# A nanobody interface on a Hymenobacter 2'-5' RNA ligase

The target is a 2'-5' RNA ligase from Hymenobacter. Its binding site combines short stretches of strand and helix with neighbouring loops, including a largely nonpolar segment near the C-terminus.

Target sequence: MNLYLVALLPPEPIRSEVWALKQEVHQRTGSRNAISLPAHITLVPPLRQPPAFDAAAAAALRAFAATQSACAIGLENFAWFQRRTLYVHVSRPAAVQELHNALYQWCATRLPVVPAPTRPFVPHVTLATRDLPPDMTAALHAEFQRRTYIASAIWHELVLFRHDGRNWQPRETLHLPFGIPTPE

Starting nanobody sequence: QVQLVESGGGLVQAGGSLRLSCAASGRIDSIKFIGWFRQAPGKEREFVAVVLWDADITDYAHSVKGRFTISRDNAKNTVYLQMNSLKPEDTAVYYCAVLLKYSKTNYFDYWGQGTQVTVSS

Backbone model:
Amino acid sequence: MNLYLVALLPPEPIRSEVWALKQEVHQRTGSRNAISLPAHITLVPPLRQPPAFDAAAAAALRAFAATQSACAIGLENFAWFQRRTLYVHVSRPAAVQELHNALYQWCATRLPVVPAPTRPFVPHVTLATRDLPPDMTAALHAEFQRRTYIASAIWHELVLFRHDGRNWQPRETLHLPFGIPTPE
Amino acid sequence: QVQLVESGGGLVQAGGSLRLSCAASGRIDSIKFIGWFRQAPGKEREFVAVVLWDADITDYAHSVKGRFTISRDNAKNTVYLQMNSLKPEDTAVYYCAVLLKYSKTNYFDYWGQGTQVTVSS
């Protein structure tokens, strides 16, 4: 059994900028859960599946990605879930919301082992989560409430990650196009 | 229905600059993306640059990043492609194209007639 996760990844310079924020929080707090993955928006949260899922998921996601357009996404400042998860706020969520919904509709017929979502989708880019020391959250909250980060880009990269018991590894990286030129 | 008219093509020496324009008309409120593709003789049409119709969010082909800039003039319903540091391999017919908001495919729905760009060495 492996863990699998499906994510949308930002282009440069956002990828490196958000990675630097993850590293900063890690260095200041010792929190390491968020540095196990690059900057991303999670579409399918960690799902435990047998190794046969690898090929089935890769094939289904390749076919899905070929039907989708890249996502215009805005990032704006920071927020918290339950004072435990620090994240970069998604200010233009419509495109990634549509991609999320289309992905689950696709999986219902092509990869039905993926369960339907149990909660509303709130797109976000995690900087630190569950292993953040409780005695540091008040100071981080006050600081990040006053910090600014504003970036917008078109995101192309849909990734199937596999956790092999040690690390998350990209199993399949898929490019969301802007469209294919129509034959003349 | 969206109509697209390109202009600004021409002949330019390598290292030079050129600015392409694309005027959009018709049901322009249905546009999601507007951008540029190019096609050299004997080659397939390739992506060059795109901008979101209602915001300054852009993307570029790797081969033109840092040299080309796409921009919008909302008042004129026009997008521009500023092409700097031109190379002979940039020689192509450049097409303006749009993707509609409600399209569920990755096909651009409307295309202009194209404008020729020729970069001499």

Residues are numbered sequentially along each chain, rather than by an antibody scheme. Initially, binder F33, F47, V50, D59 and F108 surround target F178, while CDR2 lies against the target's strands and CDR3 reaches between target A66 and I180. Each mutant is compared with the parent sequence, the best design up to that point. All structures and binding effects are computed estimates that still require experimental testing.

## CDR2 and CDR3 around the target's C-terminal segment

The mutant D59→S + F108→Y is predicted to bind far worse. Serine stays against target I154 and F178 but lacks the aspartate's hydrogen bond to target H156. Tyrosine adds hydrogen bonds along target F178, I180 and T182, while binder N106 loses its backbone bond to target G179. The new bonds apparently fail to compensate, though neither mutation can be blamed alone.

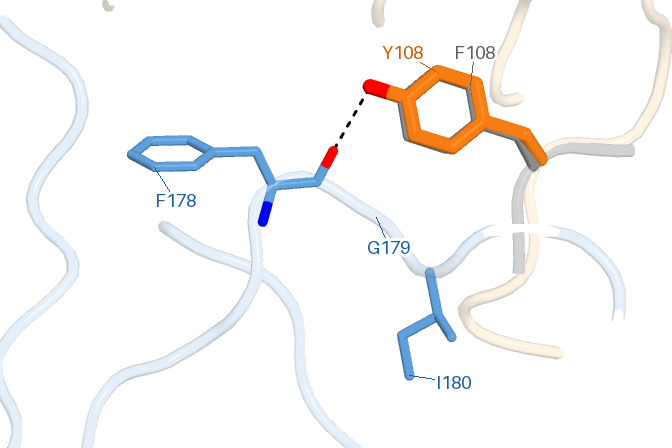
F108→Y beside target F178, G179 and I180, with the old side chain gray, the new one orange and target residues blue. The close-ups each come from a single predicted structure, whose polar contacts are dashed; the text counts only contacts that most of the models share.

With D59→V + N106→M, predicted affinity decreases sharply. In the parent sequence, D59 hydrogen-bonds to target H156, and N106 to the backbone of target A66. Both replacements are nonpolar and poorly suited to such bonds, a plausible cause, although the mutant cannot be placed reliably on the target.

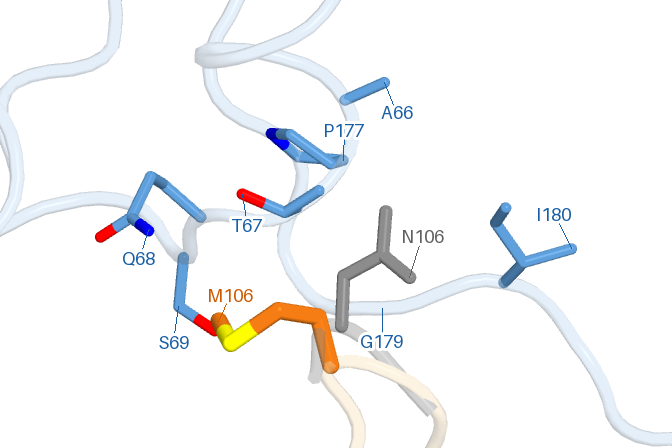
N106→M, overlaid on the earlier pose, near target A66, Q68 and G179.

L52→K + I57→D + D59→N is predicted to impair binding severely. Binder L52 and I57 originally cover target A72, with I57 extending across target S152, A153 and I154. No dependable pose emerges, but charges may be costly to bury here, and asparagine may alter the bond to target H156.

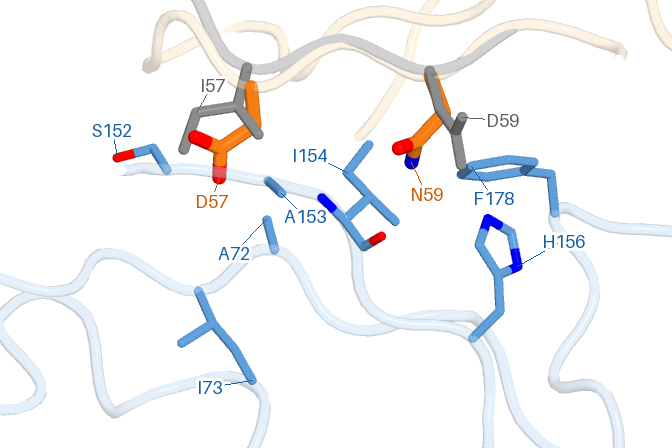
I57→D + D59→N, overlaid on the earlier pose, near target A72, I154 and H156.

For L99→K + L100→A + Y107→L, predicted affinity is higher, and this mutant becomes the parent sequence. Where tyrosine rests against target I180, leucine spans target G179, I180 and P181, suggesting a better fit to this nonpolar stretch. Binder position 99 still only grazes target S69, and position 100 has no persistent contact. L107 offers the clearest explanation, but its contribution is not isolated.

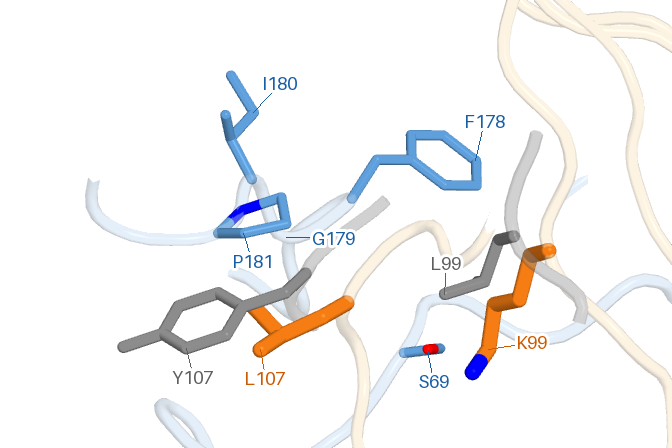
L99→K + Y107→L with target S69, G179, I180 and P181.

Predicted affinity is much lower for I57→L + L107→I. L57 keeps its contacts with target S152, A153 and I154, whereas I107 no longer reaches target G179. Salt bridges from binder K32 to target E98 and binder D54 to target R92 disappear, as does the hydrogen bond from binder N106 to target Q68. Since both mutations only move a side-chain branch, shape appears to matter beyond hydrophobicity.

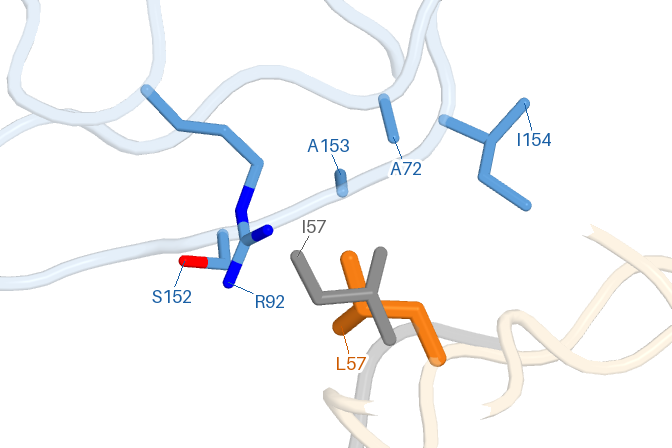
I57→L against target A72, S152, A153 and I154.

Combining F33→M + L52→G + L107→F is predicted to be highly damaging. The mutations replace the ring against target I154 and F178, remove the side chain against target A72, and enlarge the one along target G179 to P181. Nonpolar fit could suffer at any of these places, but the mutant's pose is too uncertain to tell.

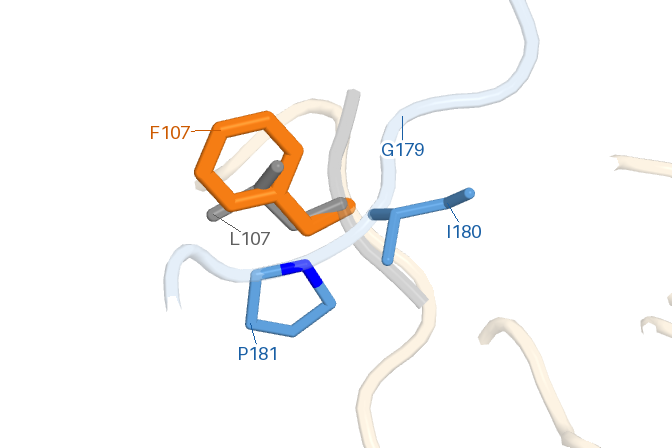
L107→F, overlaid on the earlier pose, beside target G179, I180 and P181.

## The surfaces around target A72 and F178

I28→T + L52→D is predicted to improve binding, and both mutations are carried forward. Binder position 28 makes no lasting contact, and D52 meets target A72 as leucine did. Binder A55 now touches target R92, whose salt bridge to binder D54 is lost. Binder I57 trades target I154 for A72, and binder N106 gains a backbone hydrogen bond with target T67. The benefit may therefore come indirectly, through a resettling of the loops.

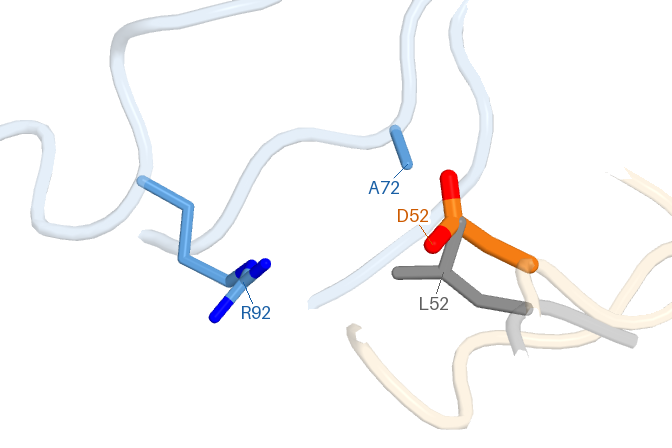
L52→D near target A72 and R92.

On introducing L107→E + F108→Q, predicted affinity decreases greatly. The original side chains together cover target F178 through P181, whereas neither polar replacement holds a stable contact. The binder shifts, bringing its K99 against target G179 and breaking the bond from its N106 to target A66. This stretch of the target seems to need hydrophobic partners.

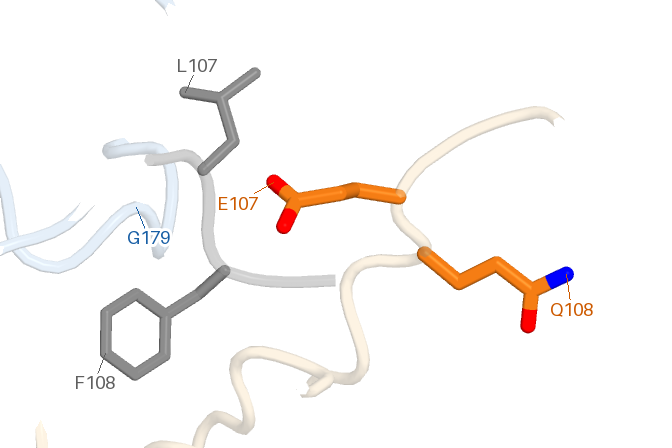
L107→E + F108→Q near target G179, with the old binder overlaid on the new pose.

The mutant F33→Y + D52→T + Y102→G is predicted to bind worse. Y33 gains hydrogen bonds to the backbone of target A70 and A72 and stays against target F178, but leaves target I154. T52 only brushes target A72, and binder position 102 has no regular contact either way. Binder A55 and N106 also lose target R92 and P177, respectively, so lost packing may outweigh the added bonds.

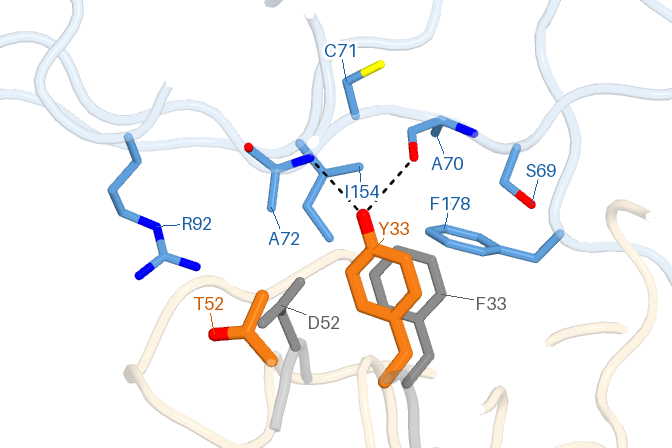
F33→Y + D52→T among target A70, A72, I154 and F178.

K99→R + F108→D is predicted to impair binding strongly. Arginine reaches the backbone of target Q68 and lies against target G179, more contact than lysine makes. Aspartate, however, gives up the phenylalanine's contact with target F178 and its backbone bond to target G179. The pose moves, and binder N106 loses its bonds to target A66 and T67. Removing the aromatic ring is the likelier cause.

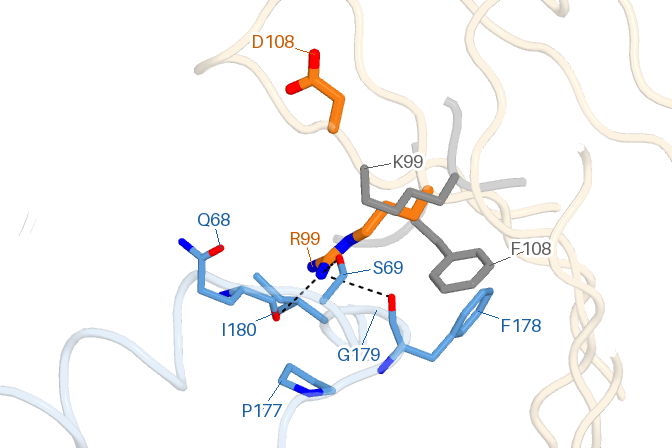
K99→R + F108→D with target Q68, F178 and G179.

For D52→H + A55→N, predicted affinity is far lower. In the parent sequence, these small residues sit against target A72 and R92, respectively. Larger side chains may crowd this edge of CDR2, although there is no trustworthy pose in which to check that.

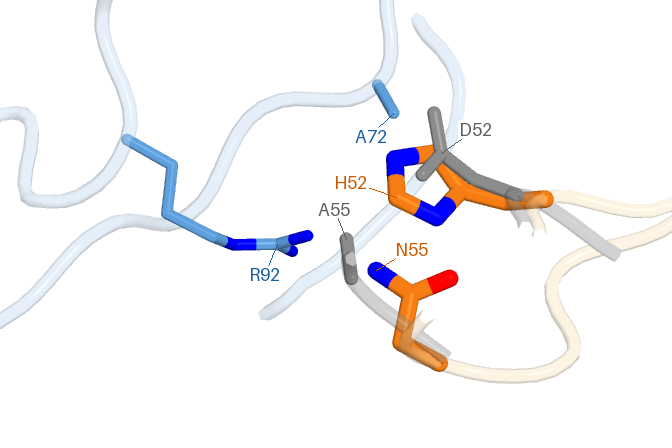
D52→H + A55→N beside target A72 and R92.

With A55→T + Y102→G, predicted affinity increases, and the mutant becomes the parent sequence. Threonine preserves the contact with target R92, binder I57 gains target I73, and binder position 102 still has no steady partner. Threonine may seat CDR2 more closely, or glycine may relax CDR3. Because Y102→G also occurs in an earlier unfavourable combination, it does not ensure a gain.

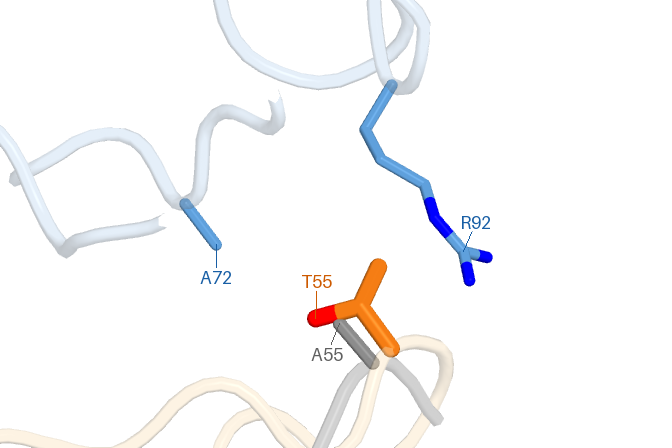
A55→T beside target A72 and R92.

## CDR3 along the target's backbone

N106→S + F108→L is predicted to be very damaging. Serine retains hydrogen bonds to target A66 and G179 but loses the asparagine's contacts with target T67, Q68, S69 and P177. Leucine still meets target F178, yet binder R45 and W111 lose target I180, and binder L107 loses target G179. The smaller side chains probably fill the space between these target segments less completely.

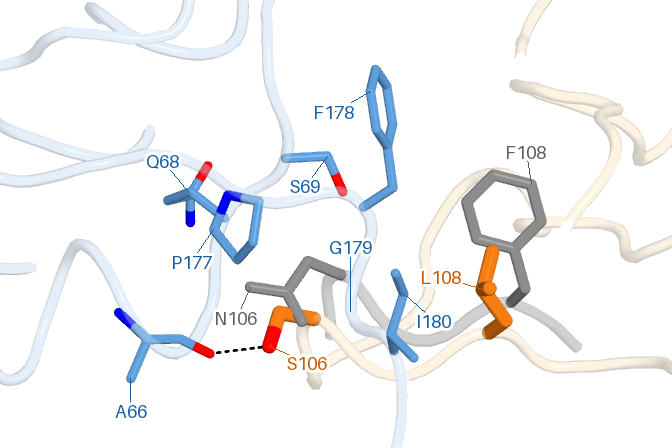
N106→S + F108→L among target A66, Q68, P177 and F178.

Predicted affinity decreases steeply with T55→D + F108→L. Aspartate adds a salt bridge to target R92, but leucine leaves target F178, and its backbone hydrogen bond moves from target G179 to I180. Binder framework residues F37 and R45 also lose target I180. A peripheral charge pair apparently cannot offset this rearrangement at the centre.

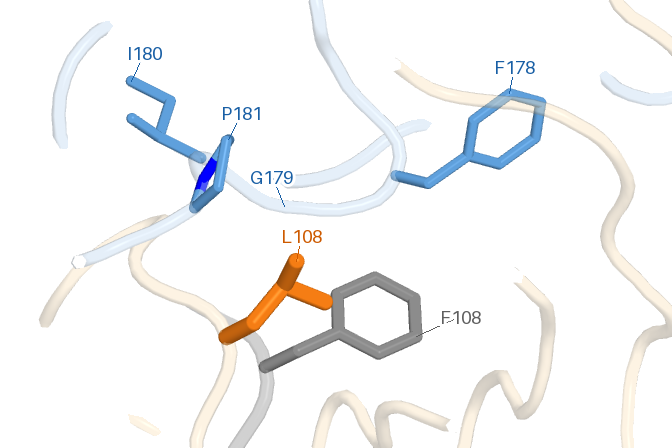
F108→L along target F178, G179, I180 and P181.

The mutant N106→Q + L107→H is predicted to bind much worse. Glutamine, one methylene longer, keeps the bond to target A66, loses those to target T67 and Q68, and pairs its backbone with target I180 instead of G179. Histidine lies further along the target, against I180 and T182 to E184. These new contacts suggest that CDR3 slips out of its favoured alignment.

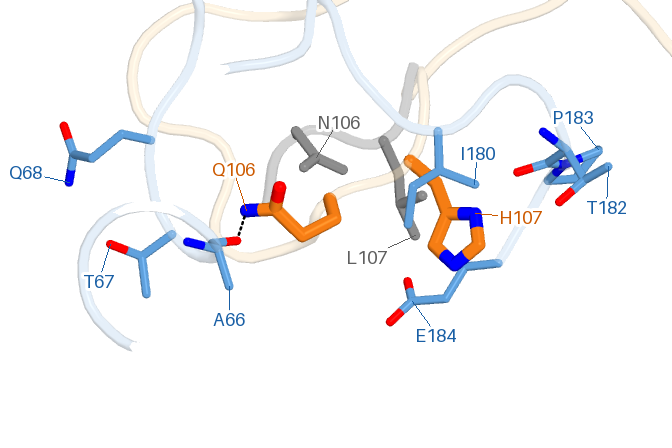
N106→Q + L107→H near target A66, I180 and T182, with the old binder overlaid on the new pose.

## CDR2 across the target's strands

I57→N + K99→S + F108→I is predicted to impair binding greatly. In the parent sequence, I57 bridges target A72, I73, S152 and A153, F108 meets target F178, and K99 merely skims target S69. The mutant has no well-defined pose, but a polar group on the strands and the missing ring are both plausible costs.

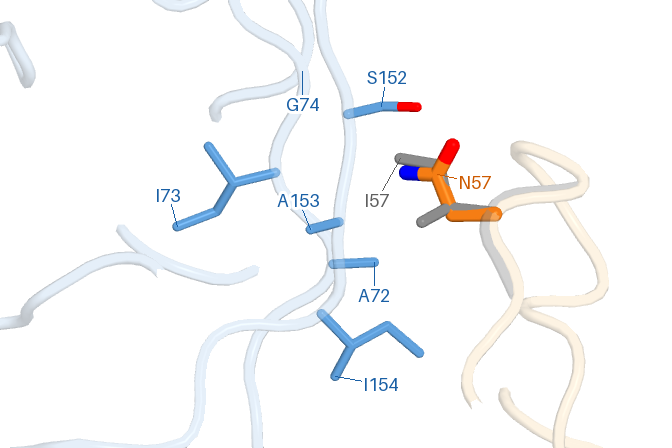
I57→N, overlaid on the earlier pose, against target A72, I73, S152 and A153.

For I57→L + D59→S + L107→I, predicted affinity is much lower. All of these mutations have appeared in earlier unfavourable mutants. The placement here is unresolved, but those cases suggest an altered fit against the strands and target G179, together with loss of the hydrogen bond to target H156.

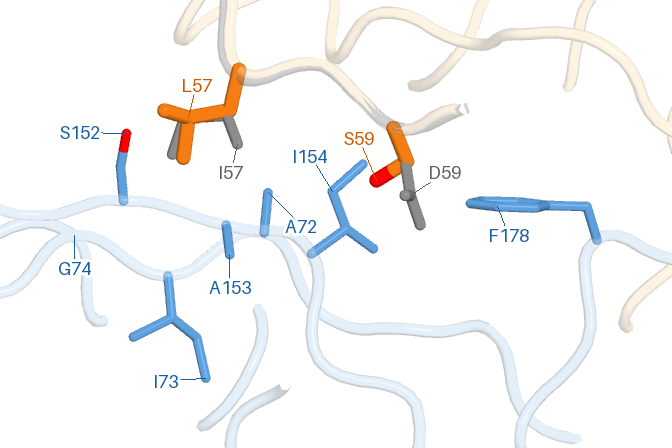
I57→L + D59→S, overlaid on the earlier pose, near target A72, I154 and F178.

D54→W + I57→L + T58→M is predicted to be severely damaging. Binder D54 and T58 have only marginal contact with target R92 and I154, respectively, and the mutant lacks a reliable pose, so contacts do not explain the result. Added bulk may distort CDR2, and I57→L again changes the branching against the strands.

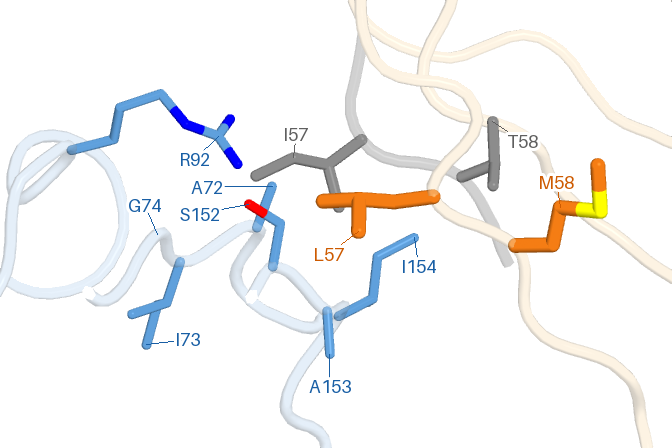
I57→L + T58→M near target A72, S152, A153 and I154.

## The interface as a whole

The best design carries I28→T + L52→D + A55→T + L99→K + L100→A + Y102→G + Y107→L. It is predicted to bind far better than the starting nanobody, and its interface is modelled with confidence.

Final sequence: QVQLVESGGGLVQAGGSLRLSCAASGRTDSIKFIGWFRQAPGKEREFVAVVDWDTDITDYAHSVKGRFTISRDNAKNTVYLQMNSLKPEDTAVYYCAVKAKGSKTNLFDYWGQGTQVTVSS

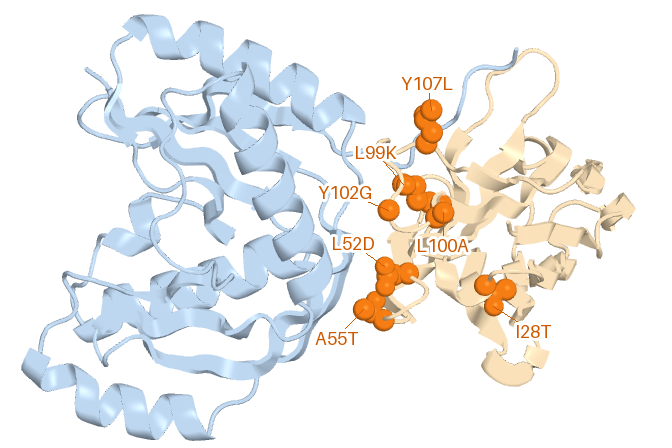
The final complex, with the target pale blue, the binder pale orange and side chains that differ from the start as orange spheres.

The predictions favour a hydrophobic enclosure for target F178, built from binder F33, F47, V50 and F108. Beside it, leucine at binder position 107 follows target G179 to P181, supported by framework F37, R45 and W111 around target I180. The preferred polar contacts come from binder N106 to the target's backbone, binder D59 to target H156, and binder K32 to target E98. In CDR2, isoleucine at 57 suits the strands, with compact aspartate and threonine at 52 and 55.

Every mutant that replaces binder I57, D59, N106 or F108 is predicted to bind far worse, even when the change is conservative, although each carries more than one mutation. The predictions also argue against polar residues at binder positions 107 and 108, extra bulk in CDR2, and hydrogen bonds or salt bridges gained at the expense of the fit around target F178 and G179.